# Mutating a minibinder against a nucleotidyltransferase family protein

The target is a nucleotidyltransferase family protein from Pseudomonadota.

Target sequence: MIMNEKYLVDTISSVPEIMELLTILNDVELPNHYLAGGSITQAVWNRKLGNEPLYRVKDFDVVYFDQDEAMSEKEYEFLINSGKRHSVPVDVKNQAKVHEWYGKKFGNNIAPLTESEDGIRMWLPCFAVGVRLVKGAVNVFEPFGLEDQANMIIRPNKTAMSRENYDSMNRSFKQRWPNIEIKDW

Starting binder: MTFEEKAKQVVLSQGSLNDKEKEELVMFFSVLSKLKTKVKQKVLLGYVPKMSENQKKVFKVLYKEFKKQ

In silico complex, binder last:
């Protein structure tokens, strides 16, 4: 296990609330799921700065992929939030449906995704991280590696966002993380 | 009419429930009807304690009928 991956896994494994959520995601059999994105990286950054891992974490982002929609996105979100004991809300997004709303929100249309991993690849590199339990162990999806996460670097992903979106997100991150390094567009 | 449809009608008619409580119970019975048996048991253990007292009263009556399914 590489050093940055070990640090992430150790961080996730030390947080009972996160481990409970990962267990729930398996128990409800959420297809092709990950707990992913900003909350994962925020937990790593909190630990590096000497804070509790969930300090100021506002929500958890869960992605999954289900073209059949045997259970709706709202039904899964209700189920997952109902099963957990912690108060941090869980946002649940079916990656099979992202193309239907992405253009209105971010200004760029995208082709239909084929798996949850496609959705994660669209994020800023430091946030493009997913975790799930596989046979009781934390498994990590890290399409751009973990160097930007480890070094607290914000870098754009131009194929998946606009400059306006990048600038808007960075205002919020700079306020919360004054010492982050924001790479130019 | 399915049990899920009957349960929704009963929940929506309950004057003791506010709109949020009705919406939550309707969603819960919809989800419950779609789960595998093993998963249903886990969900029941986790969710019932979170219900309001009025939701629990309505749920207990309807759950007796649900178990007959």
């Amino acid at each position: 296990m590489i050093m940055n991956e070990k640090y992430l896994v150790d961080t996730i494994s030390s947080v009972p609330e996160i481990m409970e959520l990962l267990t729930i995601l398996n128990d409800v059999e959420l297809p092709n799921h990950y707990l992913a994105g900003g909350s994962i990286t925020q937990a790593v950054w909190n630990r590096k700065l000497g804070n509790e891992p969930l300090y100021r974490v506002k929500d958890f982002d869960v992605v999954y992929f289900d073209q059949d929609e045997a259970m709706s996105e709202k039904e899964y979100e209700f189920l997952i939030n109902s099963g957990k004991r912690h108060s941090v809300p869980v946002d649940v997004k079916n990656q099979a449906k992202v193309h239907e709303w992405y253009g209105k929100k971010f200004g760029n249309n995208i082709a239909p995704l084929t798996e949850s991993e496609d959705g994660i690849r669209m994020w800023l590199p430091c946030f493009a991280v997913g975790v799930r339990l596989v046979k009781g162990a934390v498994n990590v999806f890290e399409p751009f590696g973990l160097e930007d996460q480890a070094n607290m670097i914000i870098r754009p992903n131009k194929t998946a966002m606009s400059r306006e979106n990048y600038d808007s997100m960075n205002r919020s991150f700079k306020q919360r993380w004054p010492n982050i390094e924001i790479k130019d567009w | 009419m399915t049990f899920e449809e009957k349960a929704k009608q009963v929940v929506l008619s309950q004057g003791s429930l506010n709109d949020k409580e009705k919406e939550e119970l309707v969603m819960f019975f919809s989800v419950l009807s779609k789960l595998k048996t093993k998963v249903k048991q886990k969900v029941l253990l986790g969710y019932v304690p979170k219900m309001s007292e009025n939701q629990k009263k309505v749920f207990k009556v309807l759950y007796k009928e649900f178990k007959k399914q």

All structures and effects on binding here are a prediction model's plausible guesses, and none has been measured.

## 1. K42Q

K42, on the binder's third helix, lies against target D27 and forms a salt bridge with it. It would seem that K42Q leaves predicted affinity where it was, so the starting design remains the template. The neutral glutamine only grazes D27, which suggests that the salt bridge contributes little, as is common for ion pairs competing with water.

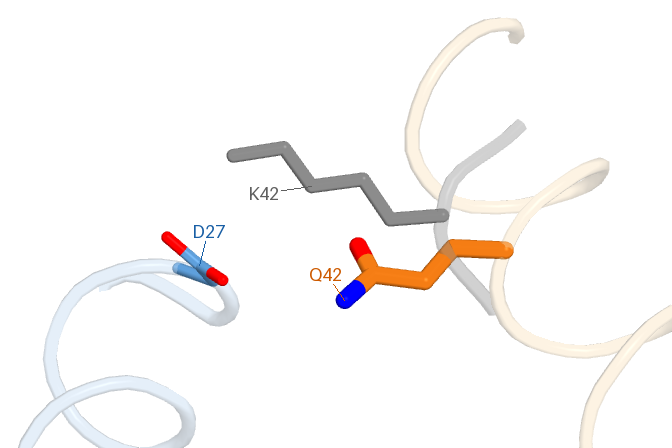
K42Q beside target D27, with the old side chain in gray, the new one in orange and target residues in blue. These views use one predicted model apiece and draw its polar contacts as dashes; a bond that most other predictions lack is treated as absent in the text.

## 2. K6Y, E24Q and S33A

Binder K6 and S33 have no lasting contact with the target, while E24 just brushes target F78. With these mutations, the complex is expected to form about as readily as before, and none is kept. Q24 brushes the same ring and the other two remain out of contact, so the target probably sees much the same surface.

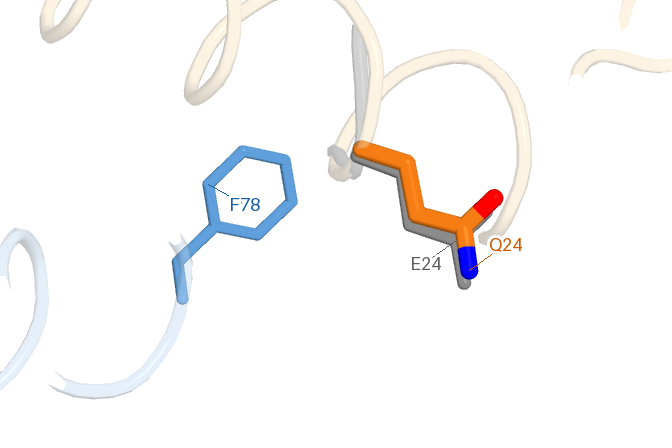
E24Q near target F78.

## 3. S30E

S30, on the binder's second helix, makes a hydrogen bond to target E75. With S30E introduced, computed affinity holds steady, and the template keeps its serine. The hydrogen bond gives way to two neighbouring negative charges, while binder K50 comes to rest against target K84. Either the repulsion is mild or that added contact offsets it.

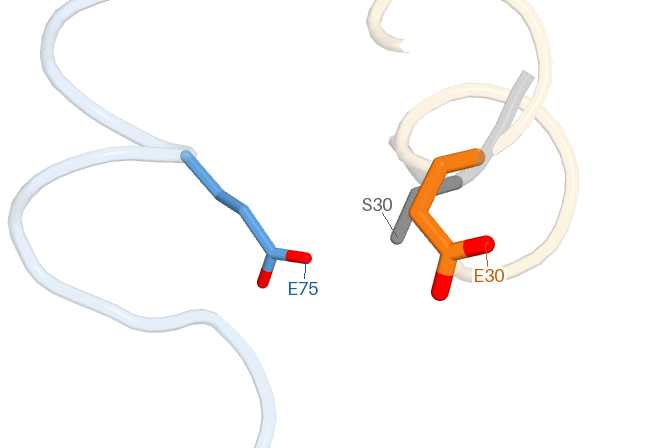
S30E next to target E75.

## 4. K42R

This mutant again replaces the binder lysine that pairs with target D27. In the prediction, K42R looks like neither a better nor a worse binder than the template, and it is set aside. Arginine preserves the salt bridge and leans on target I24. Since lysine, glutamine and arginine fare alike, charge seems to matter little here.

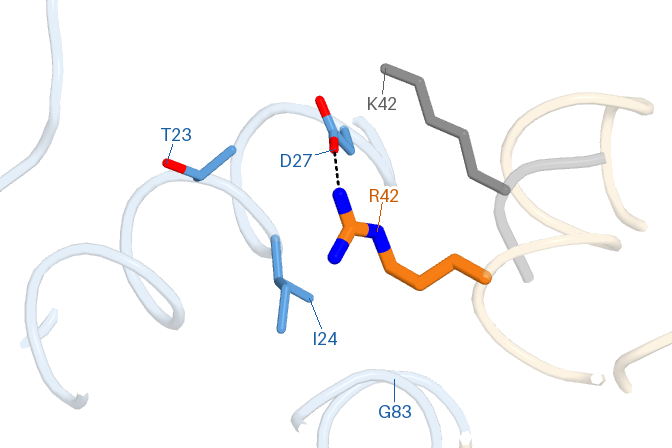
K42R among target T23, I24, D27 and G83.

## 5. V39M

V39, on the binder's third helix, sits against target V28. When it becomes methionine, what follows for modelled binding is enhancement, and this mutant becomes the template.

M39 lies along target D27, and binder K42 stops leaning on that residue. Further off, binder M27 reaches target K74, binder V31 meets target F78, and binder K50 hydrogen-bonds to the backbone of target N81. Valine branches at its β carbon, whereas methionine is longer, more flexible and better suited to a helix. That may let both helices settle more closely onto the target.

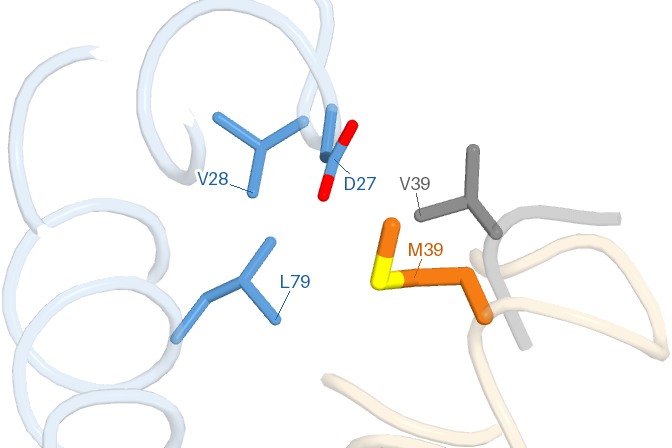
V39M with target D27, V28 and L79.

## 6. M39I

The binder methionine lying along target D27 now becomes isoleucine. With M39I present, the binder's hold is predicted to loosen, so methionine stays. I39 only skims target D27 and V28, and binder V31 loses target F78, although binder V43 gains target L79. Both side chains are hydrophobic and similar in volume, which points to isoleucine's β-branched shape as the likely problem.

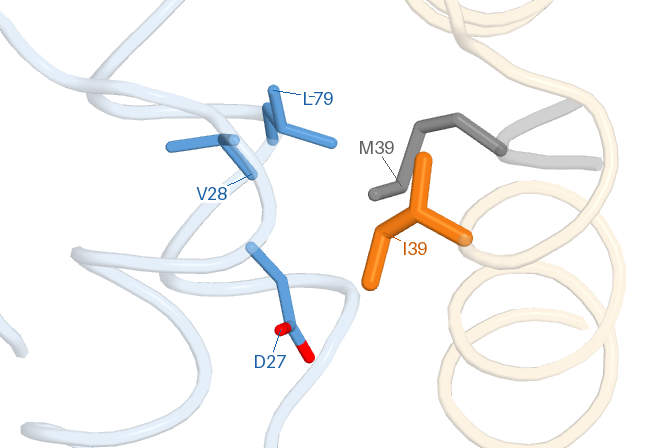
M39I with target D27, V28 and L79.

## 7. K6Y

K6, on the binder's first helix, has no settled partner on the target and is now mutated alone. K6Y appears to leave computed affinity unchanged and is not carried forward. Tyrosine finds no partner either, consistent with a position outside the interface.

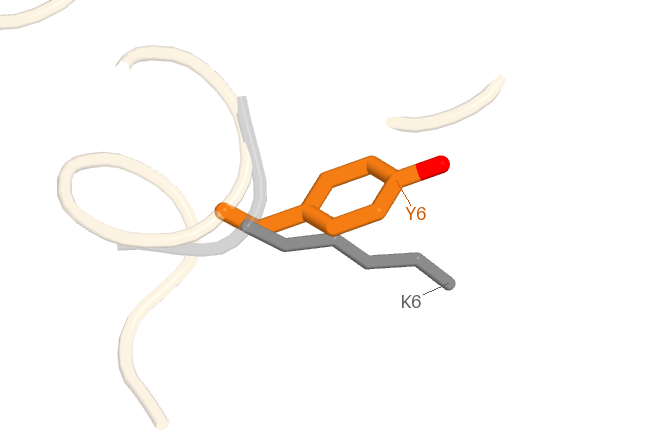
K6Y, with no target residue near enough to draw.

## 8. Q9E

Binder Q9 belongs to the same helix and also makes no persistent contact. If the binder undergoes Q9E, the modelled complex forms just as readily, so the template is unchanged. The glutamate does not engage the target, and its charge is presumably too remote to matter.

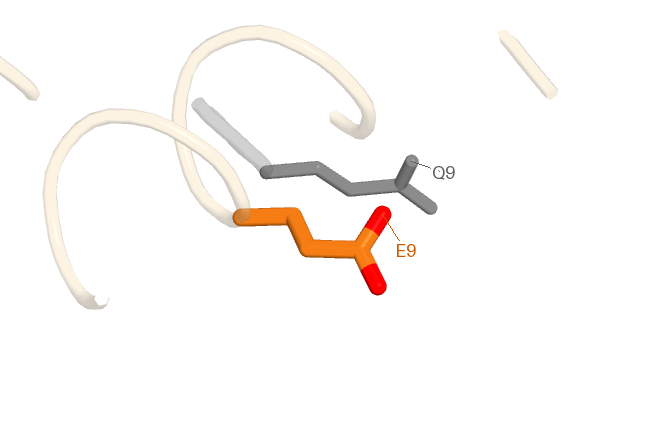
Q9E, with no target residue within drawing distance.

## 9. M39K, K40Q and L45F

All three positions are on the binder's third helix, where M39 rests on target D27 and neither K40 nor L45 holds a contact. With these mutations introduced, predicted affinity rises sharply, and the triple mutant becomes the template.

K39 still lies along D27, though without a salt bridge. Q40 rests against target V28 and hydrogen-bonds to its backbone, while F45 stays out of contact. Binder V43 now meets target V28 and L79 and makes a main-chain hydrogen bond with target G83. In exchange, binder V31 leaves target F78, binder L35 leaves target L79, and binder K42 gives up its salt bridge. The third helix seems to seat itself better, but no single mutation can be given the credit.

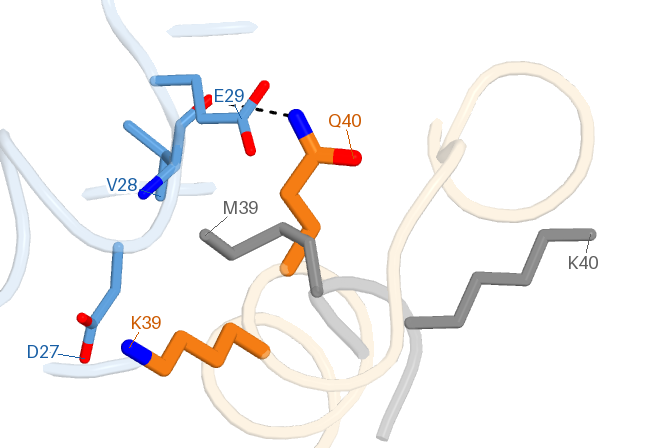
K40Q and M39K near target D27, V28 and E29, with the old binder superposed on the new pose.

## 10. K34I

Binder K34 runs alongside target M71 and E75, forming a salt bridge with the latter. The K34I mutant is computed to bind about as well as the template and is not adopted. Isoleucine retains only the M71 contact. Meanwhile binder L35 regains target L79, and binder E4 no longer sits near the like charge of E75, which may compensate for the missing ion pair.

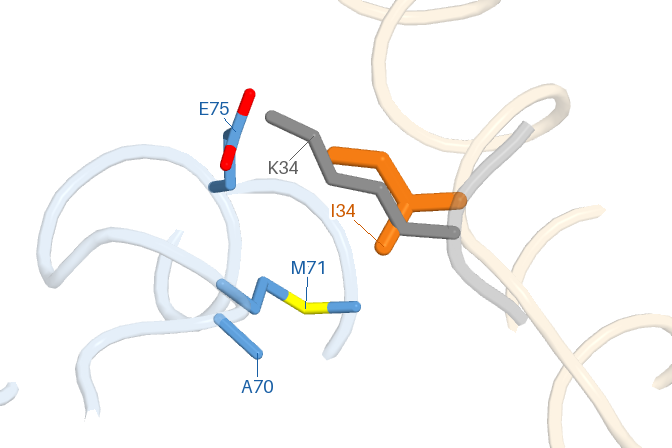
K34I with target A70, M71 and E75.

## 11. E24G, F28V and K39Q

Binder E24 grazes target F78, binder F28 presses against that ring, and binder K39 lies along target D27. What follows from changing all three is no net effect on predicted binding, so the template stands.

G24 remains marginal, V28 of the binder still reaches F78, and Q39 both rests on D27 and hydrogen-bonds to it. Binder Y47 stops leaning on target S82. Unless opposing effects cancel, binder position 28 can do without an aromatic ring, and position 39 without a positive charge.

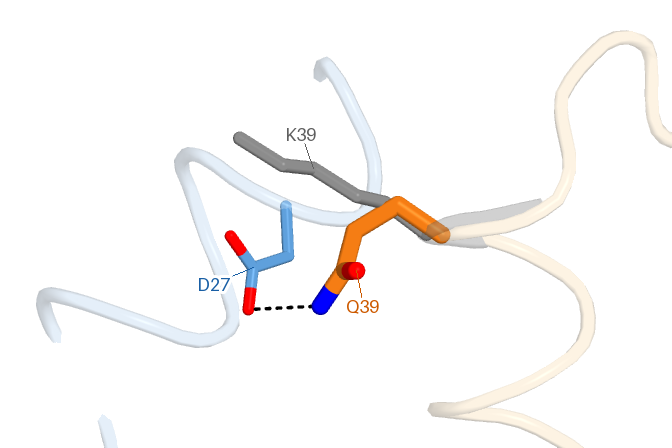
K39Q beside target D27.

## 12. E24R, K34E and L44K

Binder E24 is at the fringe of target F78, binder K34 touches target M71 and pairs with E75, and binder L44 nestles against target F78 and L79. With these mutations present, the binder's hold is expected to loosen greatly, and they are discarded.

The mutant cannot be placed reliably on the target, so there are no new contacts to interpret. In the template's arrangement, L44K would push a charge into a hydrophobic patch and K34E would face another glutamate. Either could hurt, and an effect of E24R cannot be excluded.

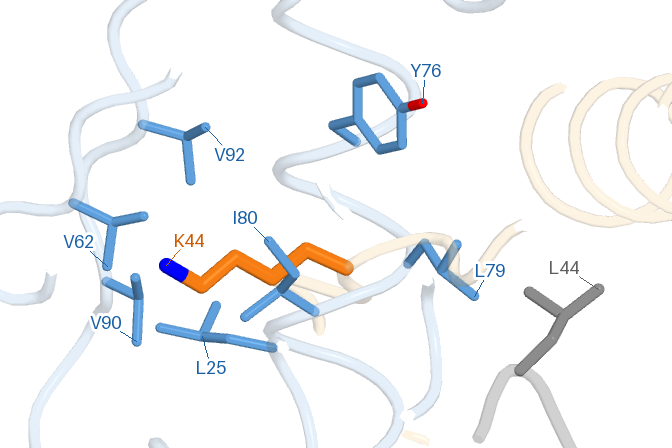
L44K, with the mutant superposed on the template's pose, amid target residues including L25, Y76, L79 and I80.

## 13. Q40M

Binder Q40 touches target V28 and hydrogen-bonds to its backbone. It would seem that Q40M leaves modelled affinity much as it was, and glutamine is retained. Methionine keeps the V28 contact without the hydrogen bond, so covering that valine may be all this position needs to do.

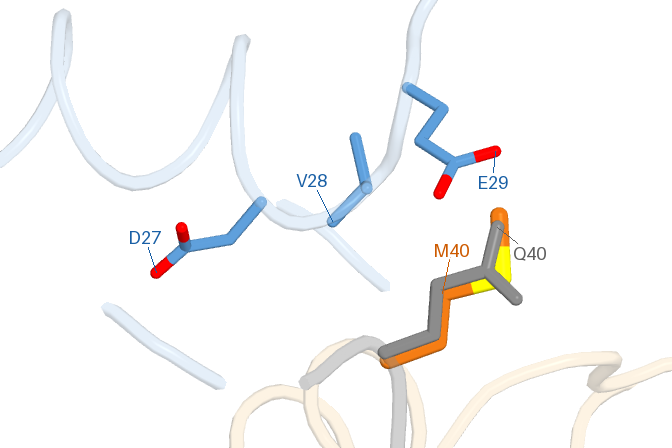
Q40M with target D27, V28 and E29.

## 14. K39I

Binder K39, stretched along target D27, is the only residue changed here. After K39I, the complex is predicted to form far less readily, and the template keeps its lysine.

I39 sits on target V28 and E29 instead. Binder Q40 loses its hold on V28, hydrogen bond included, and binder M27 loses target K74. New contacts, including a salt bridge between binder K36 and target E29, do not make up the difference. Isoleucine has now fallen short of both methionine and lysine, supporting the idea that a β-branched residue fits poorly along D27 and disturbs its neighbours.

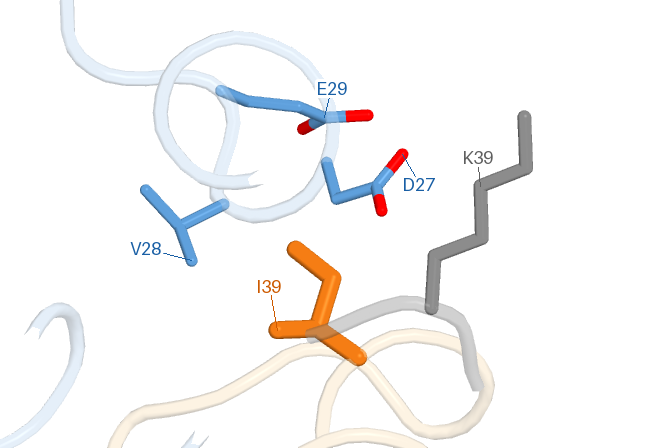
K39I with target D27, V28 and E29.

## 15. F28K, K39R and L44A

Binder F28 and L44 both touch target F78, L44 also meets target L79, and binder K39 rests on target D27. In the prediction, this mutant looks like a far worse binder than the template, and it is dropped.

K28 still lies against F78. R39 stays on D27, adding a salt bridge to it and a hydrogen bond to the backbone of target N26. A44, however, scarcely reaches target L79 and S82, and binder V43 loses its main-chain bond to target G83. Losing the leucine's bulk is a plausible cause, since mutant 12 also replaces L44, but neither mutant isolates that position.

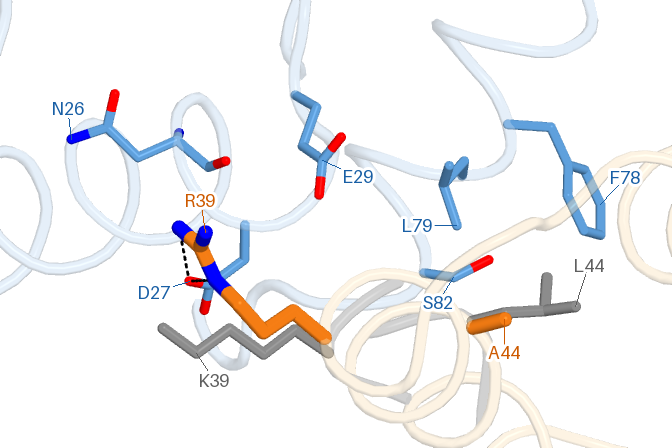
L44A and K39R with target N26, D27, E29, F78, L79 and S82.

## The best design and what the target wants

The best design is mutant 9, which differs from the start by V39K, K40Q and L45F and is predicted to bind far better.

Final binder: MTFEEKAKQVVLSQGSLNDKEKEELVMFFSVLSKLKTKKQQKVLFGYVPKMSENQKKVFKVLYKEFKKQ

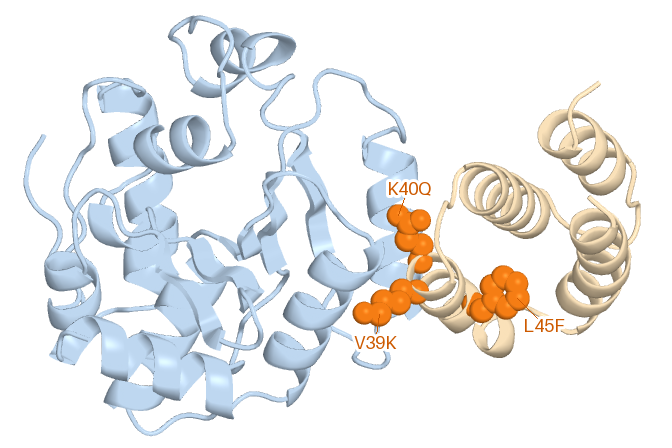
The final complex, with the target in pale blue, the binder in pale orange and side chains that differ from the start as orange spheres.

The predictions favor a hydrophobic face on the binder's second and third helices. M27, F28, V31, V43, L44 and Y47 together cover target F78, L79 and their surroundings, while V43, Y47 and K50 hydrogen-bond to the target backbone between N81 and K84. Position 44 appears to want a bulky nonpolar residue, although the evidence against lysine and alanine comes only from combined mutations.

The clearest preference is at binder position 39, for a long side chain without β-branching that lies along target D27. Methionine outperforms valine and isoleucine, lysine far outperforms isoleucine, and glutamine is tolerated in combination, while arginine remains unresolved. Next door, either glutamine or methionine at position 40 can cover target V28.

The salt bridges from binder positions 34 and 42 and the hydrogen bond from S30 each look dispensable, and the mutations tried on the first helix offer no predicted gain. Above all, the predictions favor avoiding β-branching at position 39 and keeping hydrophobic bulk against target F78 and L79.